Designing a minibinder against the toxin ToxN

The target is ToxN, from a Pasteurellaceae type III toxin-antitoxin system.

Target sequence: MNDKLKLYRVTDHYLDFLREVKPKIPMNKDNGKNRPFVGIVLSINGMKYIAPLSSKKGKGQSDFKVKIGNEQKATVRFAYMFPLVNSALVDIDYTKEFQLDFKYTALLINEDLYINQHKDRIHEIATKTYTNTVTKRFGFENFCRDFAKLEDRSKSYIME

Starting binder: SSKEIEKTKERIREYIEAYEMLLKAARELIREIIEHHHHHHHHHSEHNRELLREVLKILKQAAKMLVKEIKKLERLEREERRRRRRRR

Co-folded model of the target and the binder:
Amino acid sequence: MNDKLKLYRVTDHYLDFLREVKPKIPMNKDNGKNRPFVGIVLSINGMKYIAPLSSKKGKGQSDFKVKIGNEQKATVRFAYMFPLVNSALVDIDYTKEFQLDFKYTALLINEDLYINQHKDRIHEIATKTYTNTVTKRFGFENFCRDFAKLEDRSKSYIME
Amino acid sequence: SSKEIEKTKERIREYIEAYEMLLKAARELIREIIEHHHHHHHHHSEHNRELLREVLKILKQAAKMLVKEIKKLERLEREERRRRRRRR
């Protein structure tokens, strides 16, 4: 039985650390104006990964469509997932988030619920995306992150 | 001003929409907790109960913010009526 999927943010320190080898790793924000990165944390072959939750309406084979009602409102983008360590995780406090942006928070709570109603499918897509990318099958390595390189990078995070 | 009144009305509509979305989430969480009670799926039940508690706190917050916006609208409308009487 798959555990519930939790939404998390990621520390600036860890994102900056990854960006040294992959400059397209997202930034949370410089001065608090933009929404921080949000993703779902899942285990793939014993390794922790975070997959971004994007407001874009992705339709690719490495995407999971997040719906409210019958309308896609977000996408979990497994092509852009990256490994992490527990010290890089930041819990989401929905009560505090609501005070900052009530519309986004109401949306995010409903997306959290939808994601957890489909956890088996989410794990299936994530594992397929990972496996096809690292084995260079079906062209996944052309649009997905270099998971092996990022895994090597993340293993050194605590030592720096 | 007439602009500020319209902005306040729009914020009220947005809070109502967010409130409706949160209420929908709460109903679904309650339904899931009731359905899984008989099967003792501890992972589902604990996460859903935690999320429901947060949603209920936020619903209370949203109601308070709505009251604040409605009071603001009443003040703005009263002020606009005074301006119109002075202008004739």

All structures and outcomes here are computed predictions, untested by experiment.

1. The starting binder is the first reference. Its His36 (first helix) has no steady contact, while on its second helix His44 hydrogen-bonds to target Lys119 and Gln61 rests on target Phe98. How does His36Glu + His44Asn + Gln61Met compare in predicted affinity?

Prediction: It outperforms the reference and replaces it. Glu36 stays free, Asn44 adds a bond to target Asn116's backbone, and Met61 spreads over target Thr95, Phe98 and Gln99. Either gain could contribute.

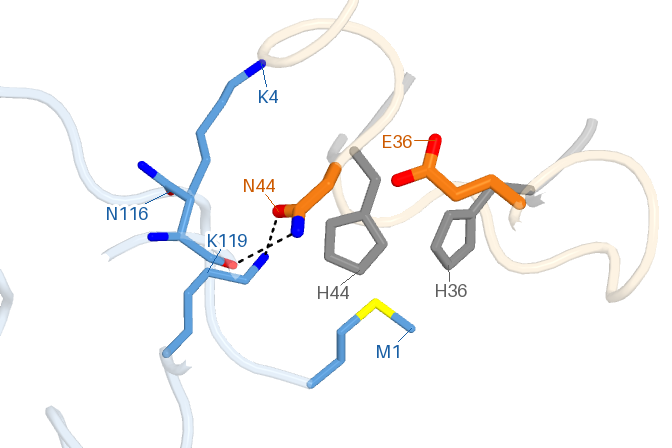
His44Asn and His36Glu near target Lys4, Asn116 and Lys119, with old side chains gray, new ones orange and target residues blue. The close-ups each come from a single predicted structure, whose polar contacts are dashed; only those that persist from model to model count as bonds in the text.

2. Binder Glu20 (first helix) has no steady partner. On the second helix, Glu54 contacts target Tyr94 near Asp93, and Ile58 covers target Tyr94, Thr95 and Phe98. Does Glu20Gly + Glu54Ile + Ile58Asn help or harm predicted binding?

Prediction: It harms. Ile54 sheds the repulsion from Asp93 but also a hydrogen bond to Tyr94's backbone, and Asn58 keeps only Phe98. Lost hydrophobic cover and a helix-loosening glycine are plausible causes.

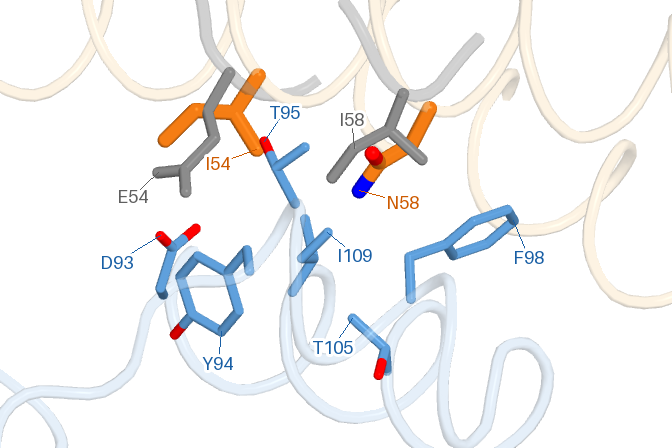
Ile58Asn and Glu54Ile near target Asp93, Tyr94, Thr95 and Phe98.

3. Binder Glu32 (first helix) bonds to target Gln117, Asn44 to target Asn116 and Lys119, and His47 (second helix) to target Asp112 and Asn116. What happens to predicted affinity with Glu32Tyr + Asn44Gln + His47Asp?

Prediction: It holds about steady, and the reference stays. Tyr32 preserves the Gln117 bond, Gln44 disengages, and Asp47 merely touches target Lys4. The lost bonds appear dispensable.

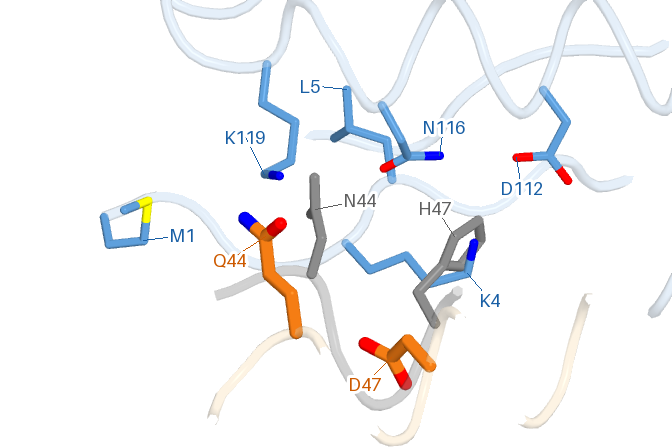
His47Asp and Asn44Gln near target Lys4, Asp112, Asn116 and Lys119.

4. On the binder's first helix, Glu14 touches target Phe102 and Lys103, and Ala25 grazes target Ile109, Asn110 and Leu113. On the second, Leu51 sits against target Tyr94. How does Glu14Asp + Ala25Thr + Leu51Lys compare in predicted affinity?

Prediction: It falls short of the reference. Asp14 pairs with Lys103, Thr25 bonds to Asn110, and Lys51 leaves Tyr94 to pair with target Asp112. These polar links may not repay the lost leucine packing.

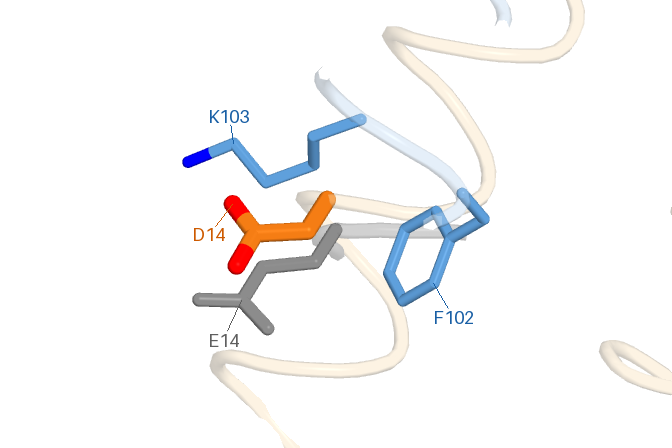
Glu14Asp beside target Phe102 and Lys103.

5. Binder Met21 (first helix) lies on target Ala106 and Leu107, with a backbone bond to Asn110. Glu46 (second helix) brushes target Lys4, and Leu51 meets Tyr94. Is Met21Phe + Glu46Asp + Leu51Ser good or bad for predicted binding?

Prediction: Bad. Phe21 trades Ala106 for target Ile68, Asp46 makes no lasting contact, and Ser51 abandons Tyr94, again suggesting that position 51 needs hydrophobic bulk.

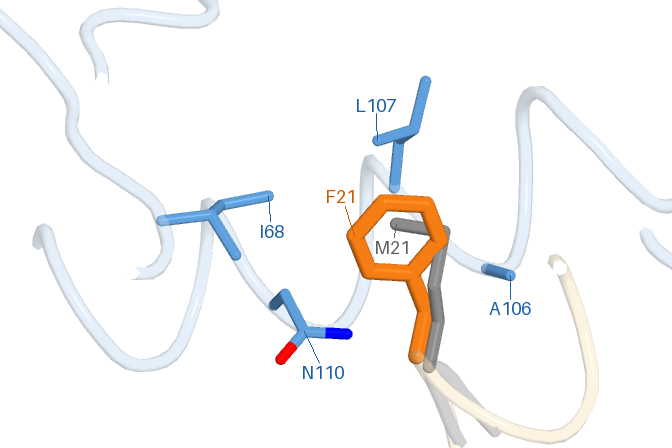
Met21Phe near target Ile68, Ala106, Leu107 and Asn110.

6. Along the binder's first helix, Tyr15 touches target Phe102, Met21 covers Ala106 and Leu107, and Glu32 bonds to Gln117. How does predicted affinity change with Tyr15Val + Met21Ser + Glu32Thr?

Prediction: It falls. Val15 retains Phe102, but Thr32 hardly reaches Gln117, and Ser21 exchanges its packing for another bond to target Asn110. The shorter side chains probably cover too little.

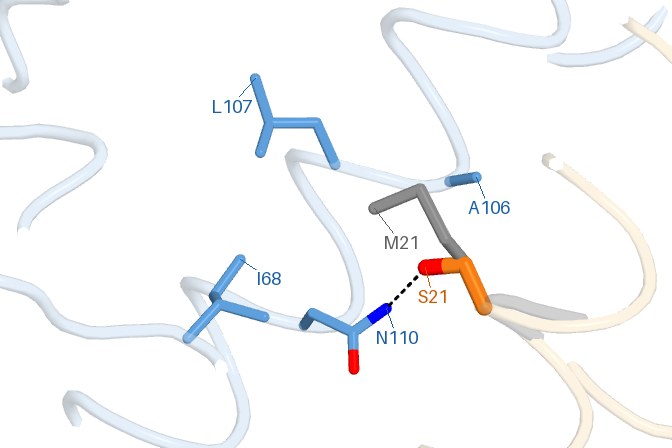
Met21Ser near target Ala106, Leu107 and Asn110.

7. Binder Ala18 (first helix) faces target Phe102, Glu32 bonds to Gln117, and Glu46 skims Lys4. Where does Ala18Arg + Glu32Asn + Glu46Thr stand in predicted affinity?

Prediction: Far below the reference. Asn32 loses Gln117 and Thr46 has no steady partner. Arg18 reaches more target surface but brings its positive charge beside Lys103, so repulsion and crowding are likely costs.

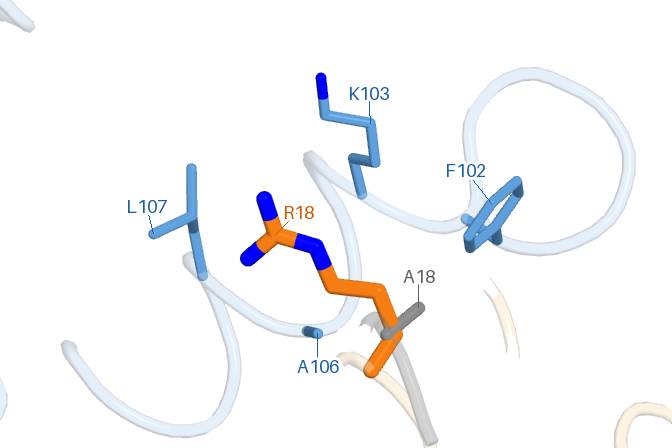
Ala18Arg near target Phe102, Lys103 and Ala106.

8. Binder Tyr15 meets target Phe102, Ile58 spans Tyr94, Thr95 and Phe98, and Ala62 (second helix) touches Phe98. Does Tyr15Phe + Ile58Gln + Ala62Tyr help or harm predicted binding?

Prediction: It harms. Phe15 and Tyr62 both contact Phe98 and Phe102, but Gln58 offers only a bond to Tyr94's backbone, and binder Leu22 and Leu51 lose their aromatic partners. The added rings apparently cannot compensate, and may crowd the site.

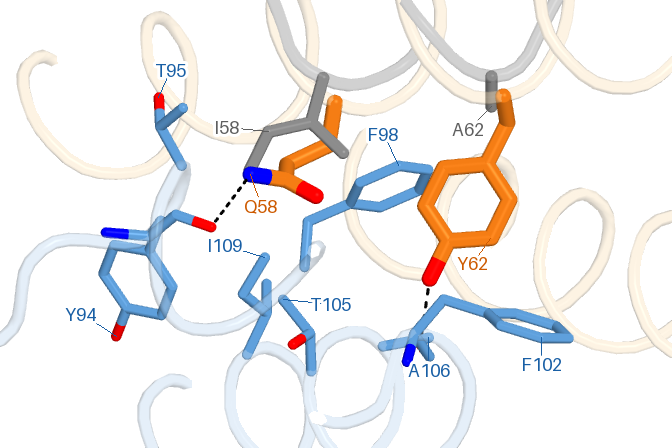
Ile58Gln and Ala62Tyr near target Tyr94, Thr95, Phe98 and Phe102.

9. On the binder's second helix, His43 grazes target Lys119, while Leu51 and Ile58 share target Tyr94. What does His43Phe + Leu51His + Ile58His do to predicted affinity?

Prediction: It drops sharply. No reliable bound arrangement emerges, so new contacts cannot be read. Replacing two hydrophobic anchors with polar rings is a plausible cause.

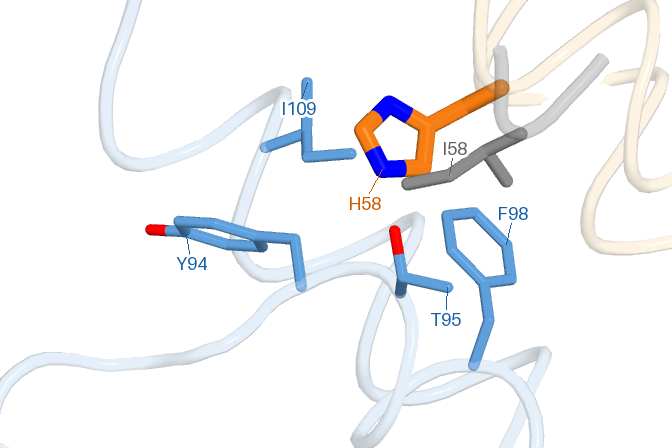
Ile58His with target Tyr94, Thr95, Phe98 and Ile109.

10. Binder Leu22 (first helix) contacts target Phe98 and Ala106. On the second helix, Asn48 brushes target Leu113 and Val55 touches Ile109. How does Leu22Asp + Asn48His + Val55Lys compare in predicted affinity?

Prediction: It falls far short of the reference, and the model cannot place it with confidence. Burying charges against this nonpolar surface would probably be costly.

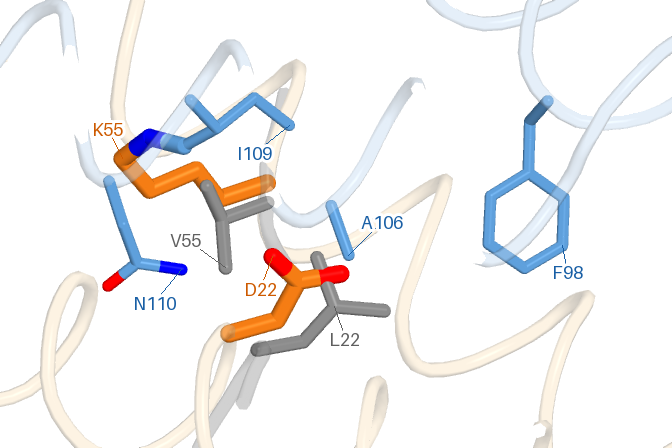
Leu22Asp and Val55Lys with target Phe98, Ala106 and Ile109.

11. Binder Lys7 (first helix) and Glu77 (second) lack steady contacts, and Tyr15 rests on target Phe102. Is Lys7Arg + Tyr15Leu + Glu77Met good or bad for predicted binding?

Prediction: Good, and this becomes the reference. Leu15 touches both Phe98 and Phe102. Binder Ala18 gains Phe98, Met65 gains Phe102, and Glu17 pairs with target Lys103. Leucine may allow a closer fit, though Arg7 and Met77, still unengaged, could act indirectly.

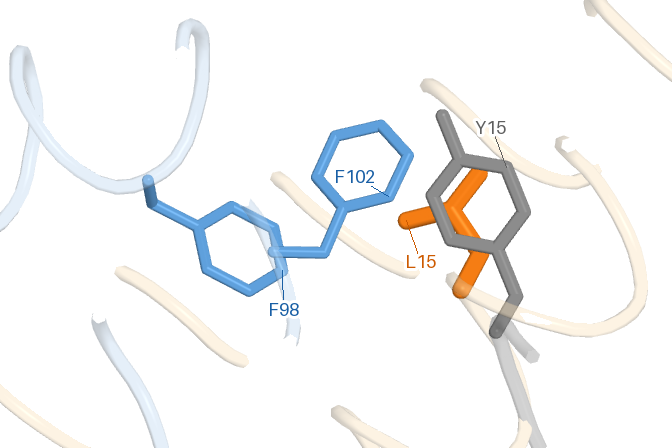
Tyr15Leu beside target Phe98 and Phe102.

12. Binder Leu22 now touches target Phe98, Ala106 and Ile109. Val55 also meets Ile109, and Asn48 skims Leu113. How does predicted affinity respond to Leu22Trp + Asn48Ala + Val55Arg?

Prediction: It falls. Trp22 adds target Tyr94 and Thr105, but Ala48 disengages and Arg55 scarcely touches Ile109. The binder shifts, pulling Leu15 and Ala18 off Phe98, which suggests too much bulk.

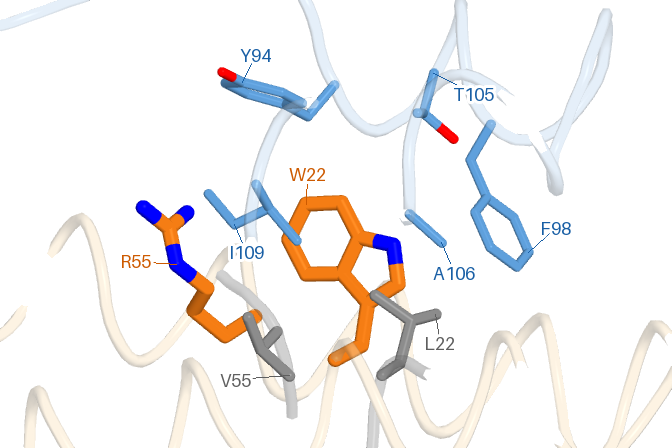
Leu22Trp and Val55Arg near target Tyr94, Phe98, Thr105 and Ile109.

13. Binder Glu32 bonds to target Gln117, Lys57 (second helix) grazes Thr95, and Ile58 covers Tyr94, Thr95 and Phe98. Where does Glu32Val + Lys57Ser + Ile58Tyr stand in predicted affinity?

Prediction: Far below the reference. Val32 loses its bond and Ser57 has no steady partner. Tyr58 keeps Tyr94 but swaps Thr95 and Phe98 for target Ile109, so a large ring seems to fit poorly here.

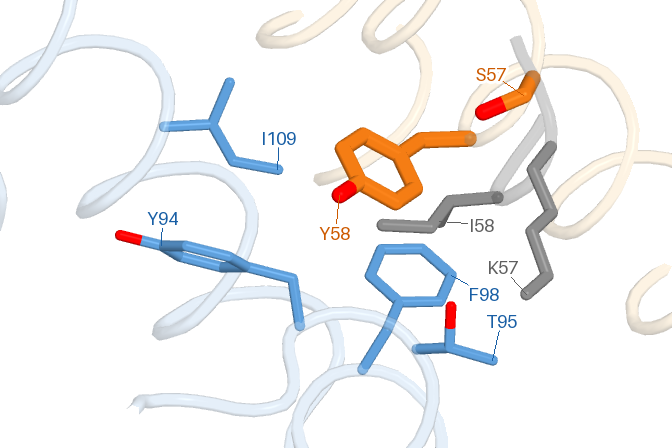
Ile58Tyr and Lys57Ser near target Tyr94, Thr95, Phe98 and Ile109.

14. Binder Glu14 touches target Lys103, His41 in the connecting loop is free, and Glu54 lies on target Tyr94 near the like-charged Asp93. Does Glu14Asp + His41Glu + Glu54Asp help or harm predicted binding?

Prediction: It helps, giving a new reference. Asp14 forms a salt bridge with Lys103, Asp54 withdraws from Asp93, and binder Glu32 and Glu36 pair with target Lys4. Glu41 stays free. Better charge matching is the likely reason, and Glu14Asp's return suggests its companions caused trial 4's loss.

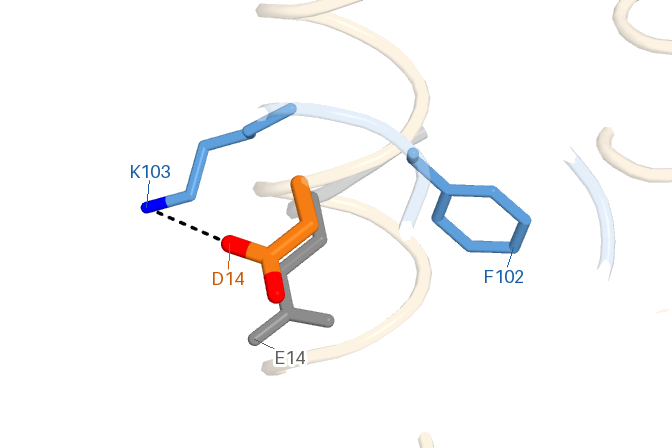
Glu14Asp with target Phe102 and Lys103.

15. Binder Met21 covers target Ala106 and Leu107, His47 touches Lys4 and Lys6 and bonds to Asp112, and Ile58 spans Tyr94, Thr95 and Phe98. What happens to predicted affinity with Met21Ser + His47Tyr + Ile58Asn?

Prediction: It falls. Tyr47 preserves histidine's contacts, while Ser21 and Asn58 exchange packing for hydrogen bonds to target Asn110 and Tyr94's backbone. Binder Leu15 and Ala18 also lose Phe98. Reduced hydrophobic contact is the probable cause.

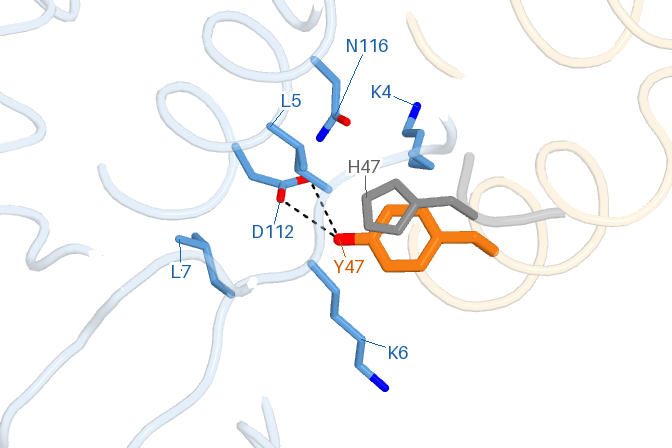
His47Tyr near target Lys4, Lys6 and Asp112.

The best design, from trial 14, carries the mutations of trials 1, 11 and 14. It is predicted to bind far better than the start, with a confidently modelled interface.

Final binder: SSKEIERTKERIRDLIEAYEMLLKAARELIREIIEEHHHHEHHNSEHNRELLRDVLKILKMAAKMLVKEIKKLERLMREERRRRRRRR

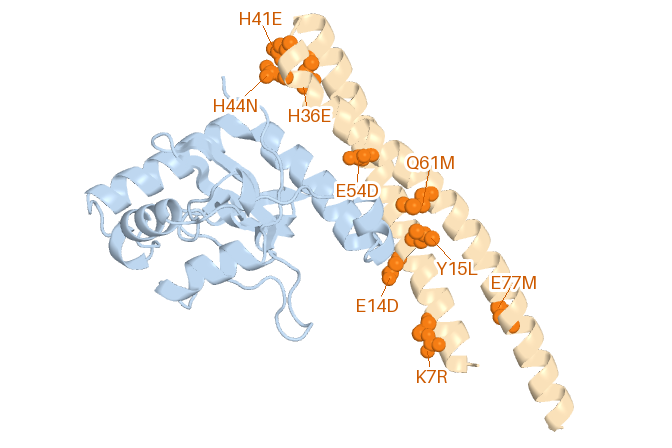
The final complex, with the target pale blue, the binder pale orange and side chains changed from the start as orange spheres.

Because mutations came in groups, preferences at single positions are inferences. The predictions favor a hydrophobic binder face over target Tyr94, Phe98, Phe102, Ala106, Leu107 and Ile109. That means medium aliphatic side chains at binder Leu15, Met21, Leu22, Leu51, Val55, Ile58 and Met61, with small alanines at 18 and 62. At the edges they favor acids facing target lysines, namely Asp14 for Lys103 and Glu32 and Glu36 for Lys4, along with a side chain at 32 that reaches target Gln117. Binder positions 44 and 47 appear more tolerant. The predictions argue against positive charge beside target Lys103, charges or oversized rings in the hydrophobic center, and trading that center's packing for hydrogen bonds.